# Reading a Protein Interface Through Substitutions: A Minibinder for THEM4

The target is acyl-coenzyme A thioesterase THEM4 from Aquificota bacterium.

Target sequence: MAEPLPSYRGCFGCGRDNPIGVALRLELDGEKVRALFVPKKVYAGFEGVIHGGIVCTLLDEAMWWAIAAQERKCTVTADMKVQFHRPVITGESYTVEGWVKDHPRSRIYVAVARVLDQEGRVCAQSEARFIVLPEREWKRFLEGLTDPSFFLQEDGK

Starting binder sequence: DRRVGTYESRRMRVIVTRDRRGDYVVTAYDRNGRRIARRPVRPRPSEYNTPERRLYVSRDESVSLIAHARGRMTVLLLEPNGRLRIFRLR

Structure prediction before any mutation:
Amino acid sequence: MAEPLPSYRGCFGCGRDNPIGVALRLELDGEKVRALFVPKKVYAGFEGVIHGGIVCTLLDEAMWWAIAAQERKCTVTADMKVQFHRPVITGESYTVEGWVKDHPRSRIYVAVARVLDQEGRVCAQSEARFIVLPEREWKRFLEGLTDPSFFLQEDGK
Amino acid sequence: DRRVGTYESRRMRVIVTRDRRGDYVVTAYDRNGRRIARRPVRPRPSEYNTPERRLYVSRDESVSLIAHARGRMTVLLLEPNGRLRIFRLR
């Protein structure tokens, strides 16, 4: 059973208040985050094919939320390696998914993501390193979330 | 000062009041009743504000108040040791 994840209101990837954003609606399903995505014509690089940078946005967003959902940590992307295998076509339906691959150091997570077509073929995939921010820096992110309690446990009663 | 929201647990009490100017003030007390924070919070100009959700922040940015529709409030408190706390007030 998939659970909806919160969104950062102005985010280009998941934000509901960004008028030019992708508005990705990620859900947690087991250890993976997942969303359906139908690319709009305005994301095109070549006619009918979305810009590779938009694909990178999908991948980065899925990886970031995979870490957030599994670990409840706010992070920043430190690096990102992307492989493009198949074009992503405007108007067609895709699945974007991401999950945590490794936690090599206390403040470093490695996550992976991919974009799948309706036949389950990998159109793009990524691996990236994320650095955990100090909690003092989380506050600004949480101010813009739809559910700021997602990252923080309320004090016990 | 008029109280508009409270949170209370064994470890902490957080109170939101309106001062004489009508501004929100967030006050936090530890388990011994000692005041550990008192911060006026002011509206932050933000694209995140809606009719259902408004953000207020203290001058030193250690306290954020998110005022929801129907009077619900969320407080984010950054403690001096760098730990971030969240409170849902009634």

Nothing here was measured: the structures are computed models of the complex, and each verdict on binding is a prediction drawn from those models and how their interfaces score.

## 1. Glu61→Ser and Val63→Glu

This mutant changes two neighboring binder positions, Glu61→Ser in a loop and Val63→Glu at the start of strand 6. Together they are predicted to weaken binding severely, so the starting design remains the working design. Before the change, Glu61 forms a salt bridge with target Arg140, and its backbone hydrogen-bonds to target Lys139; Val63 only grazes Lys139. The mutant's modelled pose is too uncertain to read new contacts. Serine carries no charge to pair with Arg140, which may contribute, but the two substitutions are not separated.

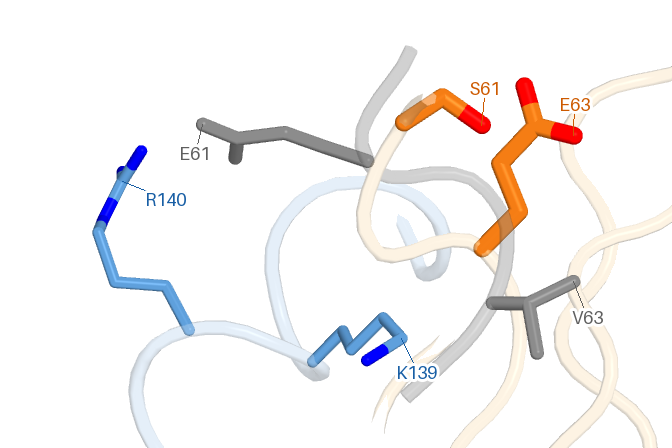
Glu61→Ser and Val63→Glu near target Lys139 and Arg140, with the old side chains gray, the new ones orange and the target's residues blue. Here and below, any dashes link polar atoms that lie close in one sampled model; some don't hold up in repeat predictions, and the text doesn't count them.

## 2. Tyr7→Leu and Ser62→Asn

Here Tyr7→Leu alters strand 1 of the binder, and Ser62→Asn alters a loop. Relative to the working design, this mutant is predicted to be a far poorer binder, and neither substitution is kept. Tyr7 lies against target Glu154 and Asp155, while Ser62 has only a marginal contact with target Lys139. No dependable pose shows what replaces them. Leucine lacks tyrosine's aromatic ring and hydroxyl, a plausible part of the loss.

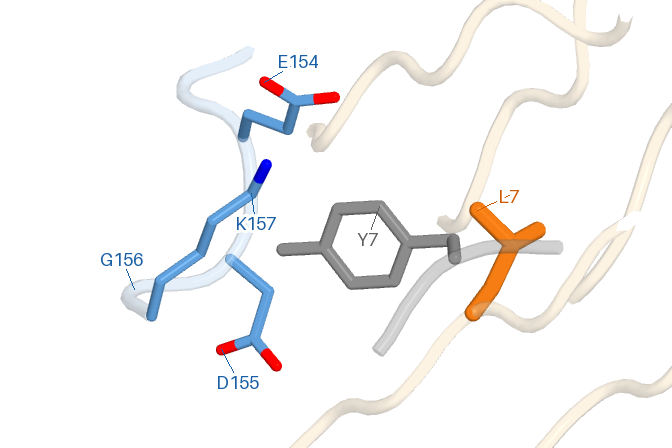
Tyr7→Leu, laid onto the earlier design's pose, near target Glu154, Asp155, Gly156 and Lys157.

## 3. Glu61→Tyr and Ile86→Leu

This mutant pairs Glu61→Tyr in the loop with Ile86→Leu on strand 8. Per the model, the pair probably impairs recognition of the target, and the working design stays unchanged. Tyr61 keeps the backbone hydrogen bond to target Lys139, lies against Arg140 and gains a hydrogen bond to Glu143, but the salt bridge is gone. Leu86 gives up target Pro148, keeps Ser149 and Leu152, and reaches Glu154. Elsewhere, binder Ser9 loses its hydrogen bond to Asp155. The lost charge pairing may outweigh the new contacts, though the model cannot assign the blame.

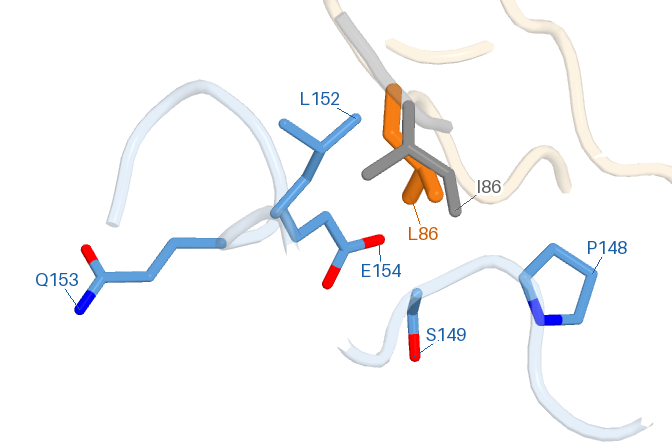
Ile86→Leu near target Pro148, Ser149, Leu152, Gln153 and Glu154.

## 4. Arg44→Val and Glu61→Leu

Two loop residues of the binder change: Arg44→Val and Glu61→Leu. Predicted affinity for the target worsens greatly, and both substitutions are dropped. In the working design, Arg44 sits near target Arg140, a like charge, whereas Glu61 pairs with that same arginine. The mutant has no pose reliable enough to compare. Leucine cannot replace glutamate's negative charge beside Arg140, which may matter more than relieving the repulsion from Arg44.

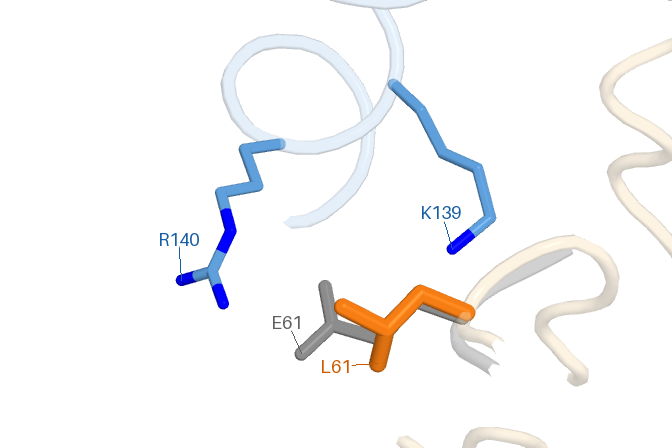
Glu61→Leu, laid onto the earlier design's pose, near target Lys139 and Arg140.

## 5. Arg44→Ala and Arg53→Val

Arg44→Ala shortens the loop side chain, while Arg53→Val changes strand 5. The combination is predicted to weaken binding severely and is not carried forward. Arg53 lies near the like-charged target Arg9, yet its side chain also hydrogen-bonds to the backbone of target Glu143 and Leu145. The mutant's contacts cannot be read with confidence. Valine's side chain cannot form hydrogen bonds, so losing those two is a likely contributor.

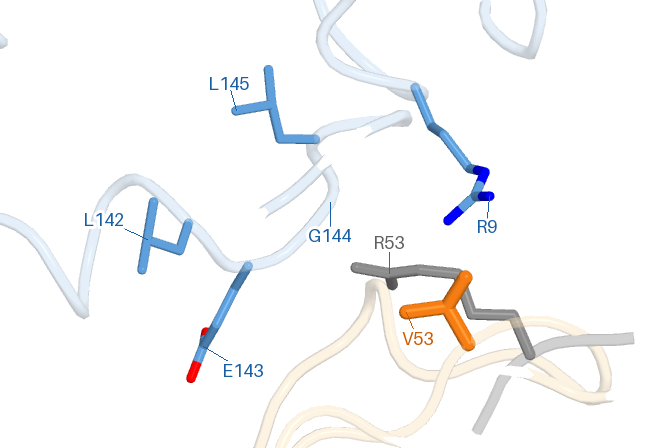
Arg53→Val near target Arg9, Leu142, Glu143, Gly144 and Leu145.

## 6. Glu8→Arg and Arg53→Tyr

This mutant combines Glu8→Arg on strand 1 with Arg53→Tyr on strand 5. Relative to the working design, it is predicted to be a roughly equivalent binder, and the working design is retained. Position 8 has no steady contact with the target before or after. Tyr53 lies against target Arg9 and keeps a hydrogen bond to the backbone of Glu143, but not the one to Leu145. Its hydroxyl preserves some of arginine's hydrogen bonding, which may explain why little changes.

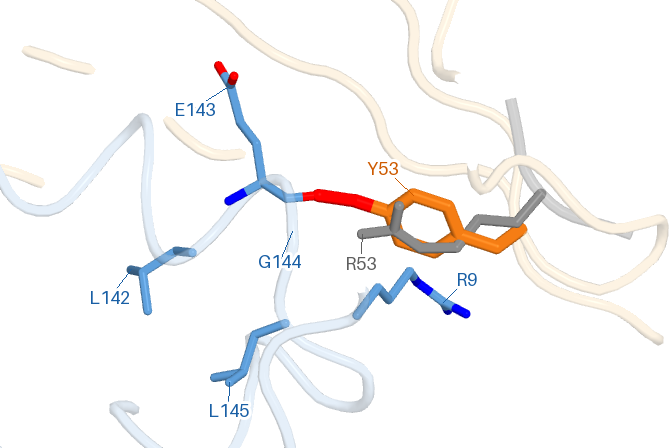
Arg53→Tyr near target Arg9, Leu142, Glu143, Gly144 and Leu145.

## 7. Glu52→Asp and His68→Leu

Glu52→Asp changes a loop of the binder, and His68→Leu changes strand 6. Per the model, the pair probably enhances recognition of the target, so both substitutions enter the working design. Neither original residue touches the target steadily, nor does Asp52. Leu68, however, now rests against target Pro148, and nearby Thr74 reaches Ser149. A nonpolar leucine suits a proline surface, a reasonable but unisolated explanation for the gain.

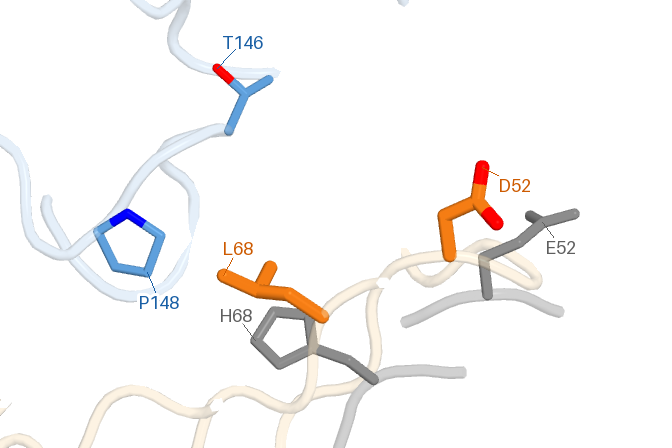
His68→Leu and Glu52→Asp near target Thr146 and Pro148.

## 8. Glu61→Gln and Arg83→Tyr

With Asp52 and Leu68 in place, this mutant adds Glu61→Gln in the loop and Arg83→Tyr on strand 8. Predicted affinity worsens greatly, and neither is kept. Glu61 holds target Lys139 through its backbone, and the Arg83 side chain hydrogen-bonds to the backbone of target Gly156. No trustworthy pose shows the replacements. Both substitutions remove a charge, and glutamine in particular is close to glutamate in size but neutral; either could matter.

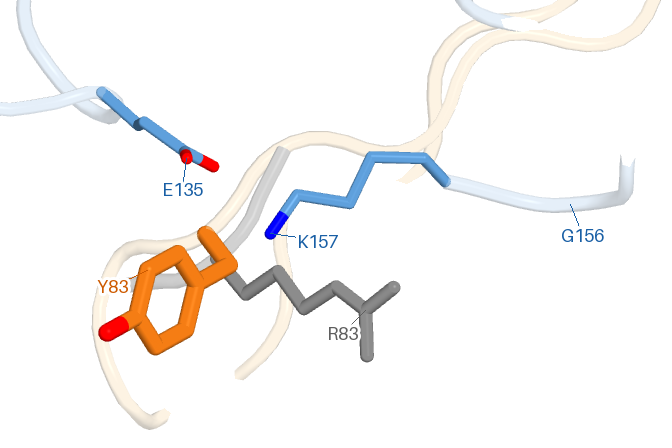
Arg83→Tyr, laid onto the earlier design's pose, near target Glu135, Gly156 and Lys157.

## 9. Arg44→Lys and Asn49→Glu

Both substitutions fall in binder loops: Arg44→Lys and Asn49→Glu. They are predicted to have almost no net effect on binding, and the working design stands. Lys44 keeps the same faint contact with target Glu143 and the same positive charge, while Glu49 only brushes target Arg9. Other contacts shift: Tyr48 gains a backbone hydrogen bond to Arg9 but no longer lies against it, and Leu68 leaves Pro148. The conservative change at position 44 fits the flat result.

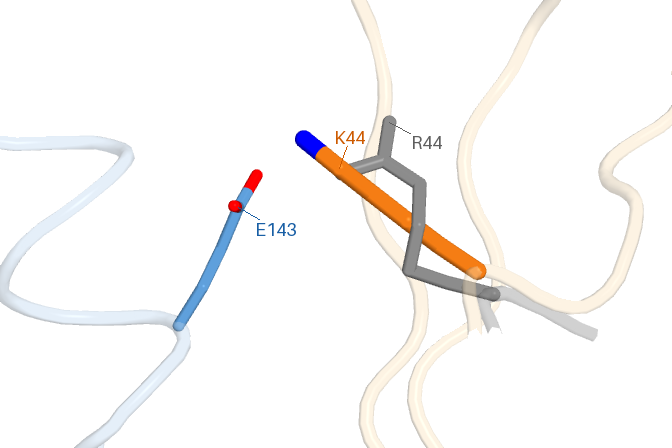
Arg44→Lys near target Glu143.

## 10. Val63→Asp and Arg88→His

Val63→Asp lies on strand 6 and Arg88→His on strand 8. Relative to the working design, the mutant is predicted to be a far poorer binder, so both are discarded. Val63 barely meets target Lys139, but Arg88 both hydrogen-bonds to target Ser149 and packs against it. The new pose is unreliable. Histidine is shorter than arginine and may not maintain that contact, although Val63→Asp could also be responsible.

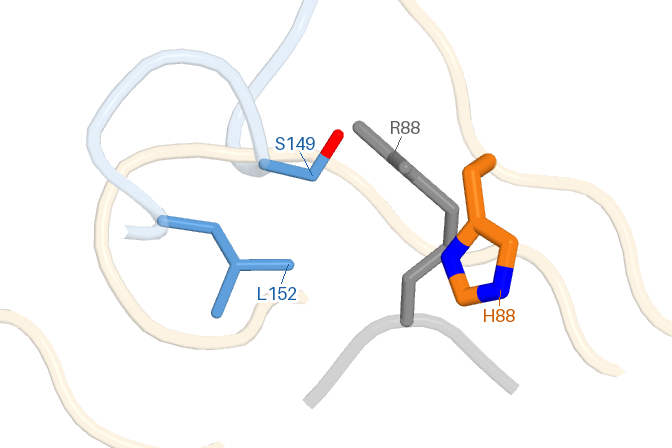
Arg88→His, laid onto the earlier design's pose, near target Ser149 and Leu152.

## 11. Arg53→Phe and Ile66→Gln

This mutant places Arg53→Phe on strand 5 and Ile66→Gln on strand 6. Per the model, the pair probably impairs recognition of the target, and by a wide margin; neither is retained. Arg53 hydrogen-bonds to the backbone of target Glu143 and Leu145, and Ile66 lies against target Pro148. The mutant's own contacts remain unclear. Phenylalanine has no side-chain hydrogen bond to offer, whereas the tyrosine tried earlier does, a difference consistent with their predicted outcomes.

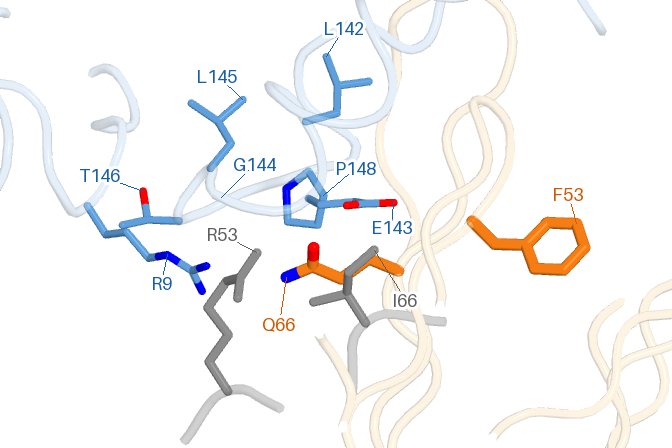
Ile66→Gln and Arg53→Phe, laid onto the earlier design's pose, near target Arg9, Leu142, Glu143, Gly144, Leu145, Thr146 and Pro148.

## 12. Tyr48→Pro and Leu78→Phe

Tyr48→Pro changes a binder loop, and Leu78→Phe changes strand 7. Predicted affinity for the target worsens, and the working design is unchanged. Tyr48 covers target Arg9 and Asp17; Pro48 holds no steady contact. Phe78 keeps target Arg136 and adds Lys139, while Leu68 loses Pro148 and Arg83 loses its bond to Gly156. Losing the large aromatic side chain at position 48 is a plausible cause, since Phe78 itself gains contact.

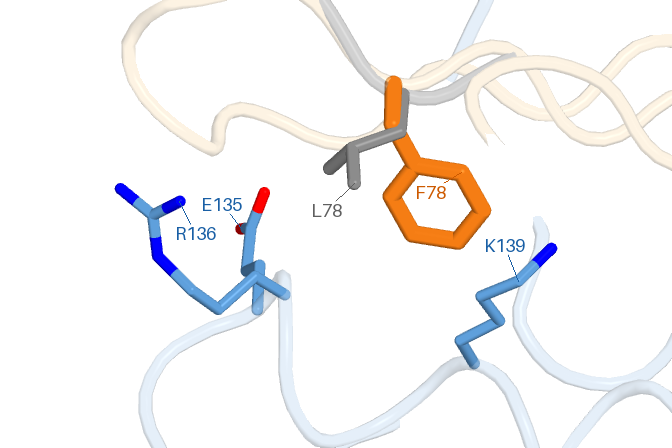
Leu78→Phe near target Glu135, Arg136 and Lys139.

## 13. Arg83→Asp and Ile86→Leu

Two strand 8 residues change: Arg83→Asp and Ile86→Leu. The pair is predicted to weaken binding, and neither enters the working design. Asp83 replaces a hydrogen bond to the backbone of target Gly156 with a like charge near target Glu135. Leu86 gives up target Leu142 and Phe151, though it gains Pro148, Ser149 and Glu154. Repulsion between Asp83 and Glu135 offers a simple possible reason, with the contribution of Leu86 unresolved.

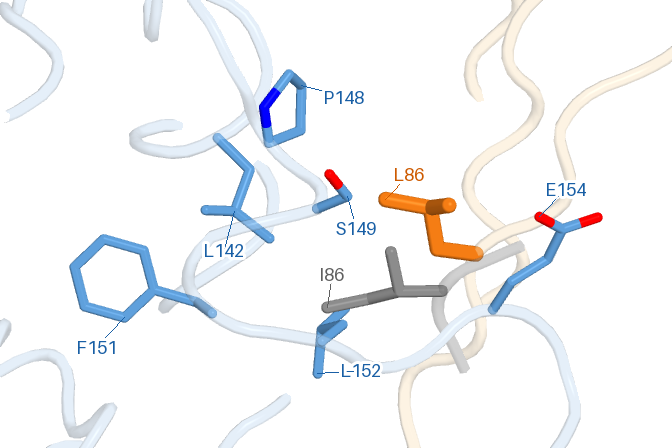
Ile86→Leu near target Leu142, Pro148, Ser149, Phe151, Leu152 and Glu154.

## 14. Thr74→Val and Glu79→Asp

Both substitutions lie on strand 7: Thr74→Val and Glu79→Asp. Relative to the working design, this mutant is predicted to be a better binder, and both changes are carried forward. Val74 covers the same target residues as threonine, Pro148 and Ser149, while position 79 has no steady contact either way. Arg83 trades its bond to Gly156 for a salt bridge with target Glu135. Valine's less polar side chain may suit Pro148 better, but the pair is not separated.

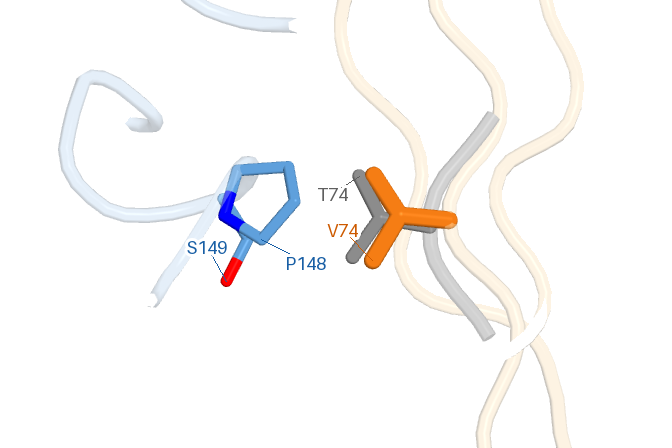
Thr74→Val near target Pro148 and Ser149.

## 15. Arg20→Ala and Arg53→Gln

Arg20→Ala alters a loop away from the target, and Arg53→Gln alters strand 5. Per the model, the pair probably enhances recognition of the target, and both join the working design. Position 20 makes no steady contact before or after. Gln53 hydrogen-bonds to target Arg9 and to the backbone of Leu145, although the bond to Glu143 is lost. Replacing a like charge with a neutral, hydrogen-bonding side chain is a likely benefit beside Arg9.

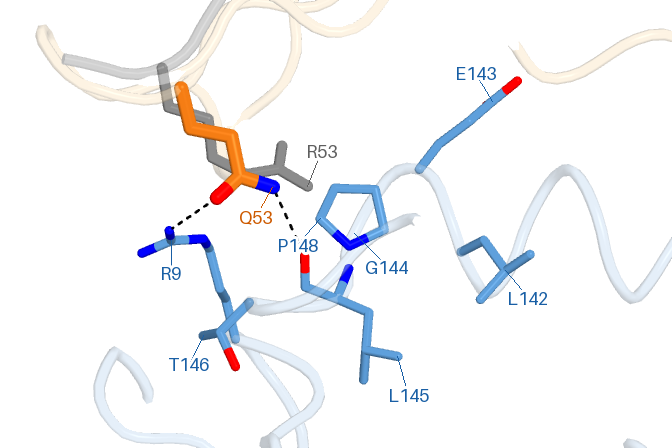
Arg53→Gln near target Arg9, Leu142, Glu143, Gly144, Leu145, Thr146 and Pro148.

## 16. Arg11→Ile and Leu76→Gln

Arg11→Ile is a loop substitution, and Leu76→Gln lies on strand 7. Predicted affinity worsens greatly, so both are rejected. Position 11 has no steady contact in either model. Gln76 keeps target Lys139 and Leu142, adds Glu143, and hydrogen-bonds to the backbone of Leu142 and Pro148. On contacts alone this looks richer than leucine, so the contacts do not explain the predicted loss.

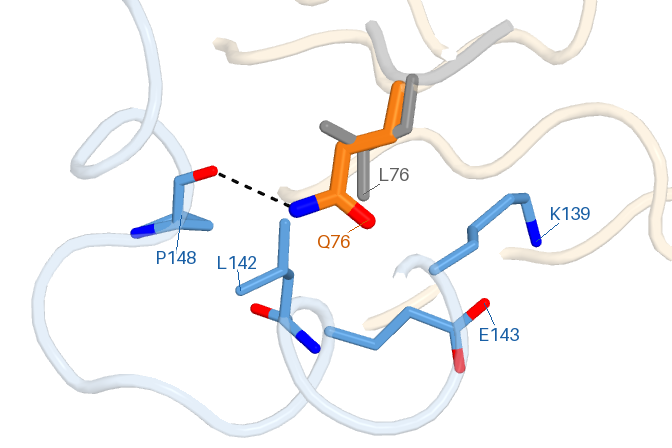
Leu76→Gln near target Lys139, Leu142, Glu143 and Pro148.

## 17. Arg11→Lys and Arg88→His

This mutant joins Arg11→Lys in a loop to Arg88→His on strand 8. The pair is predicted to weaken binding severely, and the working design is kept. Position 11 again stays clear of steady contact. Arg88 hydrogen-bonds to target Ser149 and packs against Ser149 and Leu152; His88 retains only a slight touch on Leu152. The shorter side chain probably costs the Ser149 contact.

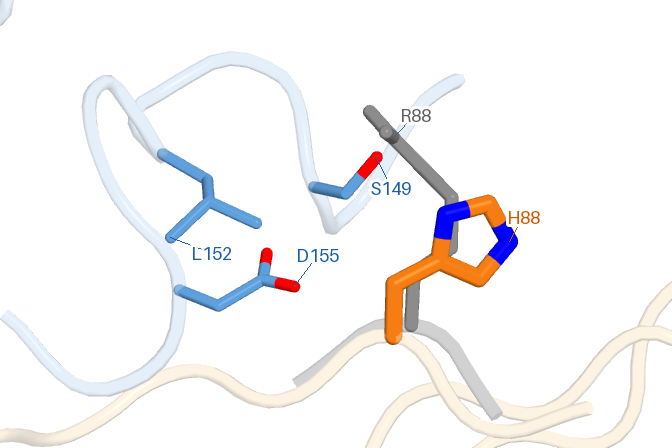
Arg88→His near target Ser149, Leu152 and Asp155.

## 18. Asn49→Ser and Leu68→Glu

Asn49→Ser changes a loop, and Leu68→Glu changes strand 6. Relative to the working design, the mutant is predicted to be a far poorer binder, and neither substitution is kept. Position 49 makes no steady contact before or after. Leu68 rests firmly on target Pro148, but Glu68 scarcely meets it. Tyr48 also exchanges its packing on Arg9 for a hydrogen bond to Tyr8. A charged side chain is a poor match for proline, which probably contributes.

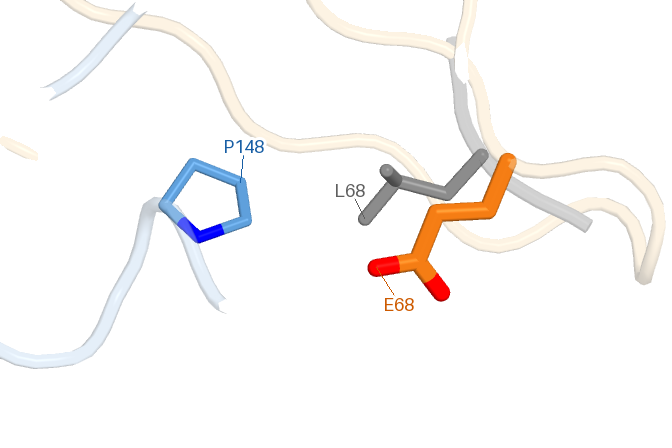
Leu68→Glu near target Pro148.

## The final design

The best design overall is the working design from mutant 15. It carries Arg20→Ala, Glu52→Asp, Arg53→Gln, His68→Leu, Thr74→Val and Glu79→Asp, and is predicted to bind far better than the starting design.

Final binder sequence: DRRVGTYESRRMRVIVTRDARGDYVVTAYDRNGRRIARRPVRPRPSEYNTPDQRLYVSRDESVSLIALARGRMVVLLLDPNGRLRIFRLR

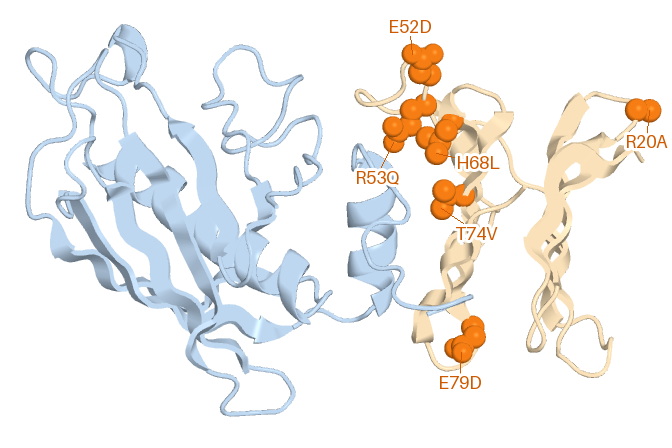
The whole final complex, with the target pale blue, the binder pale orange and the side chains that differ from the start shown as orange spheres.

## What this target wants from a binder

The predictions favor a nonpolar patch facing target Pro148 and its neighbors. Ile66, Leu68 and Val74 all rest on Pro148 in the final model, and Ile86 covers Leu142, Ser149, Phe151 and Leu152. Leucine at 68 is the clearest case: it arrives with a predicted gain, and glutamate there accompanies a large loss. Ile86→Leu appears in two poorer mutants, but always with a partner. Leucine also seems preferable to glutamine at 76, for reasons the contacts leave open.

Around this patch, polar and charged side chains need the right partners. Position 53 favors a side chain that can hydrogen-bond: glutamine accompanies a gain and tyrosine holds level, while valine and phenylalanine accompany large losses. Glutamate at 61 suits target Lys139 and Arg140, and all four replacements tried appear in poorer mutants. Arginine fits at 83, near target Glu135, and at 88, against Ser149. Tyr48 and Tyr7 look worth keeping, on the evidence of one paired mutant each.

What the predictions advise against is placing a charge on Pro148, an acid beside Glu135, or an acid at position 63, where both attempts fare badly without a clear explanation. Because every mutant carries two substitutions, these remain working preferences until each change is tested alone.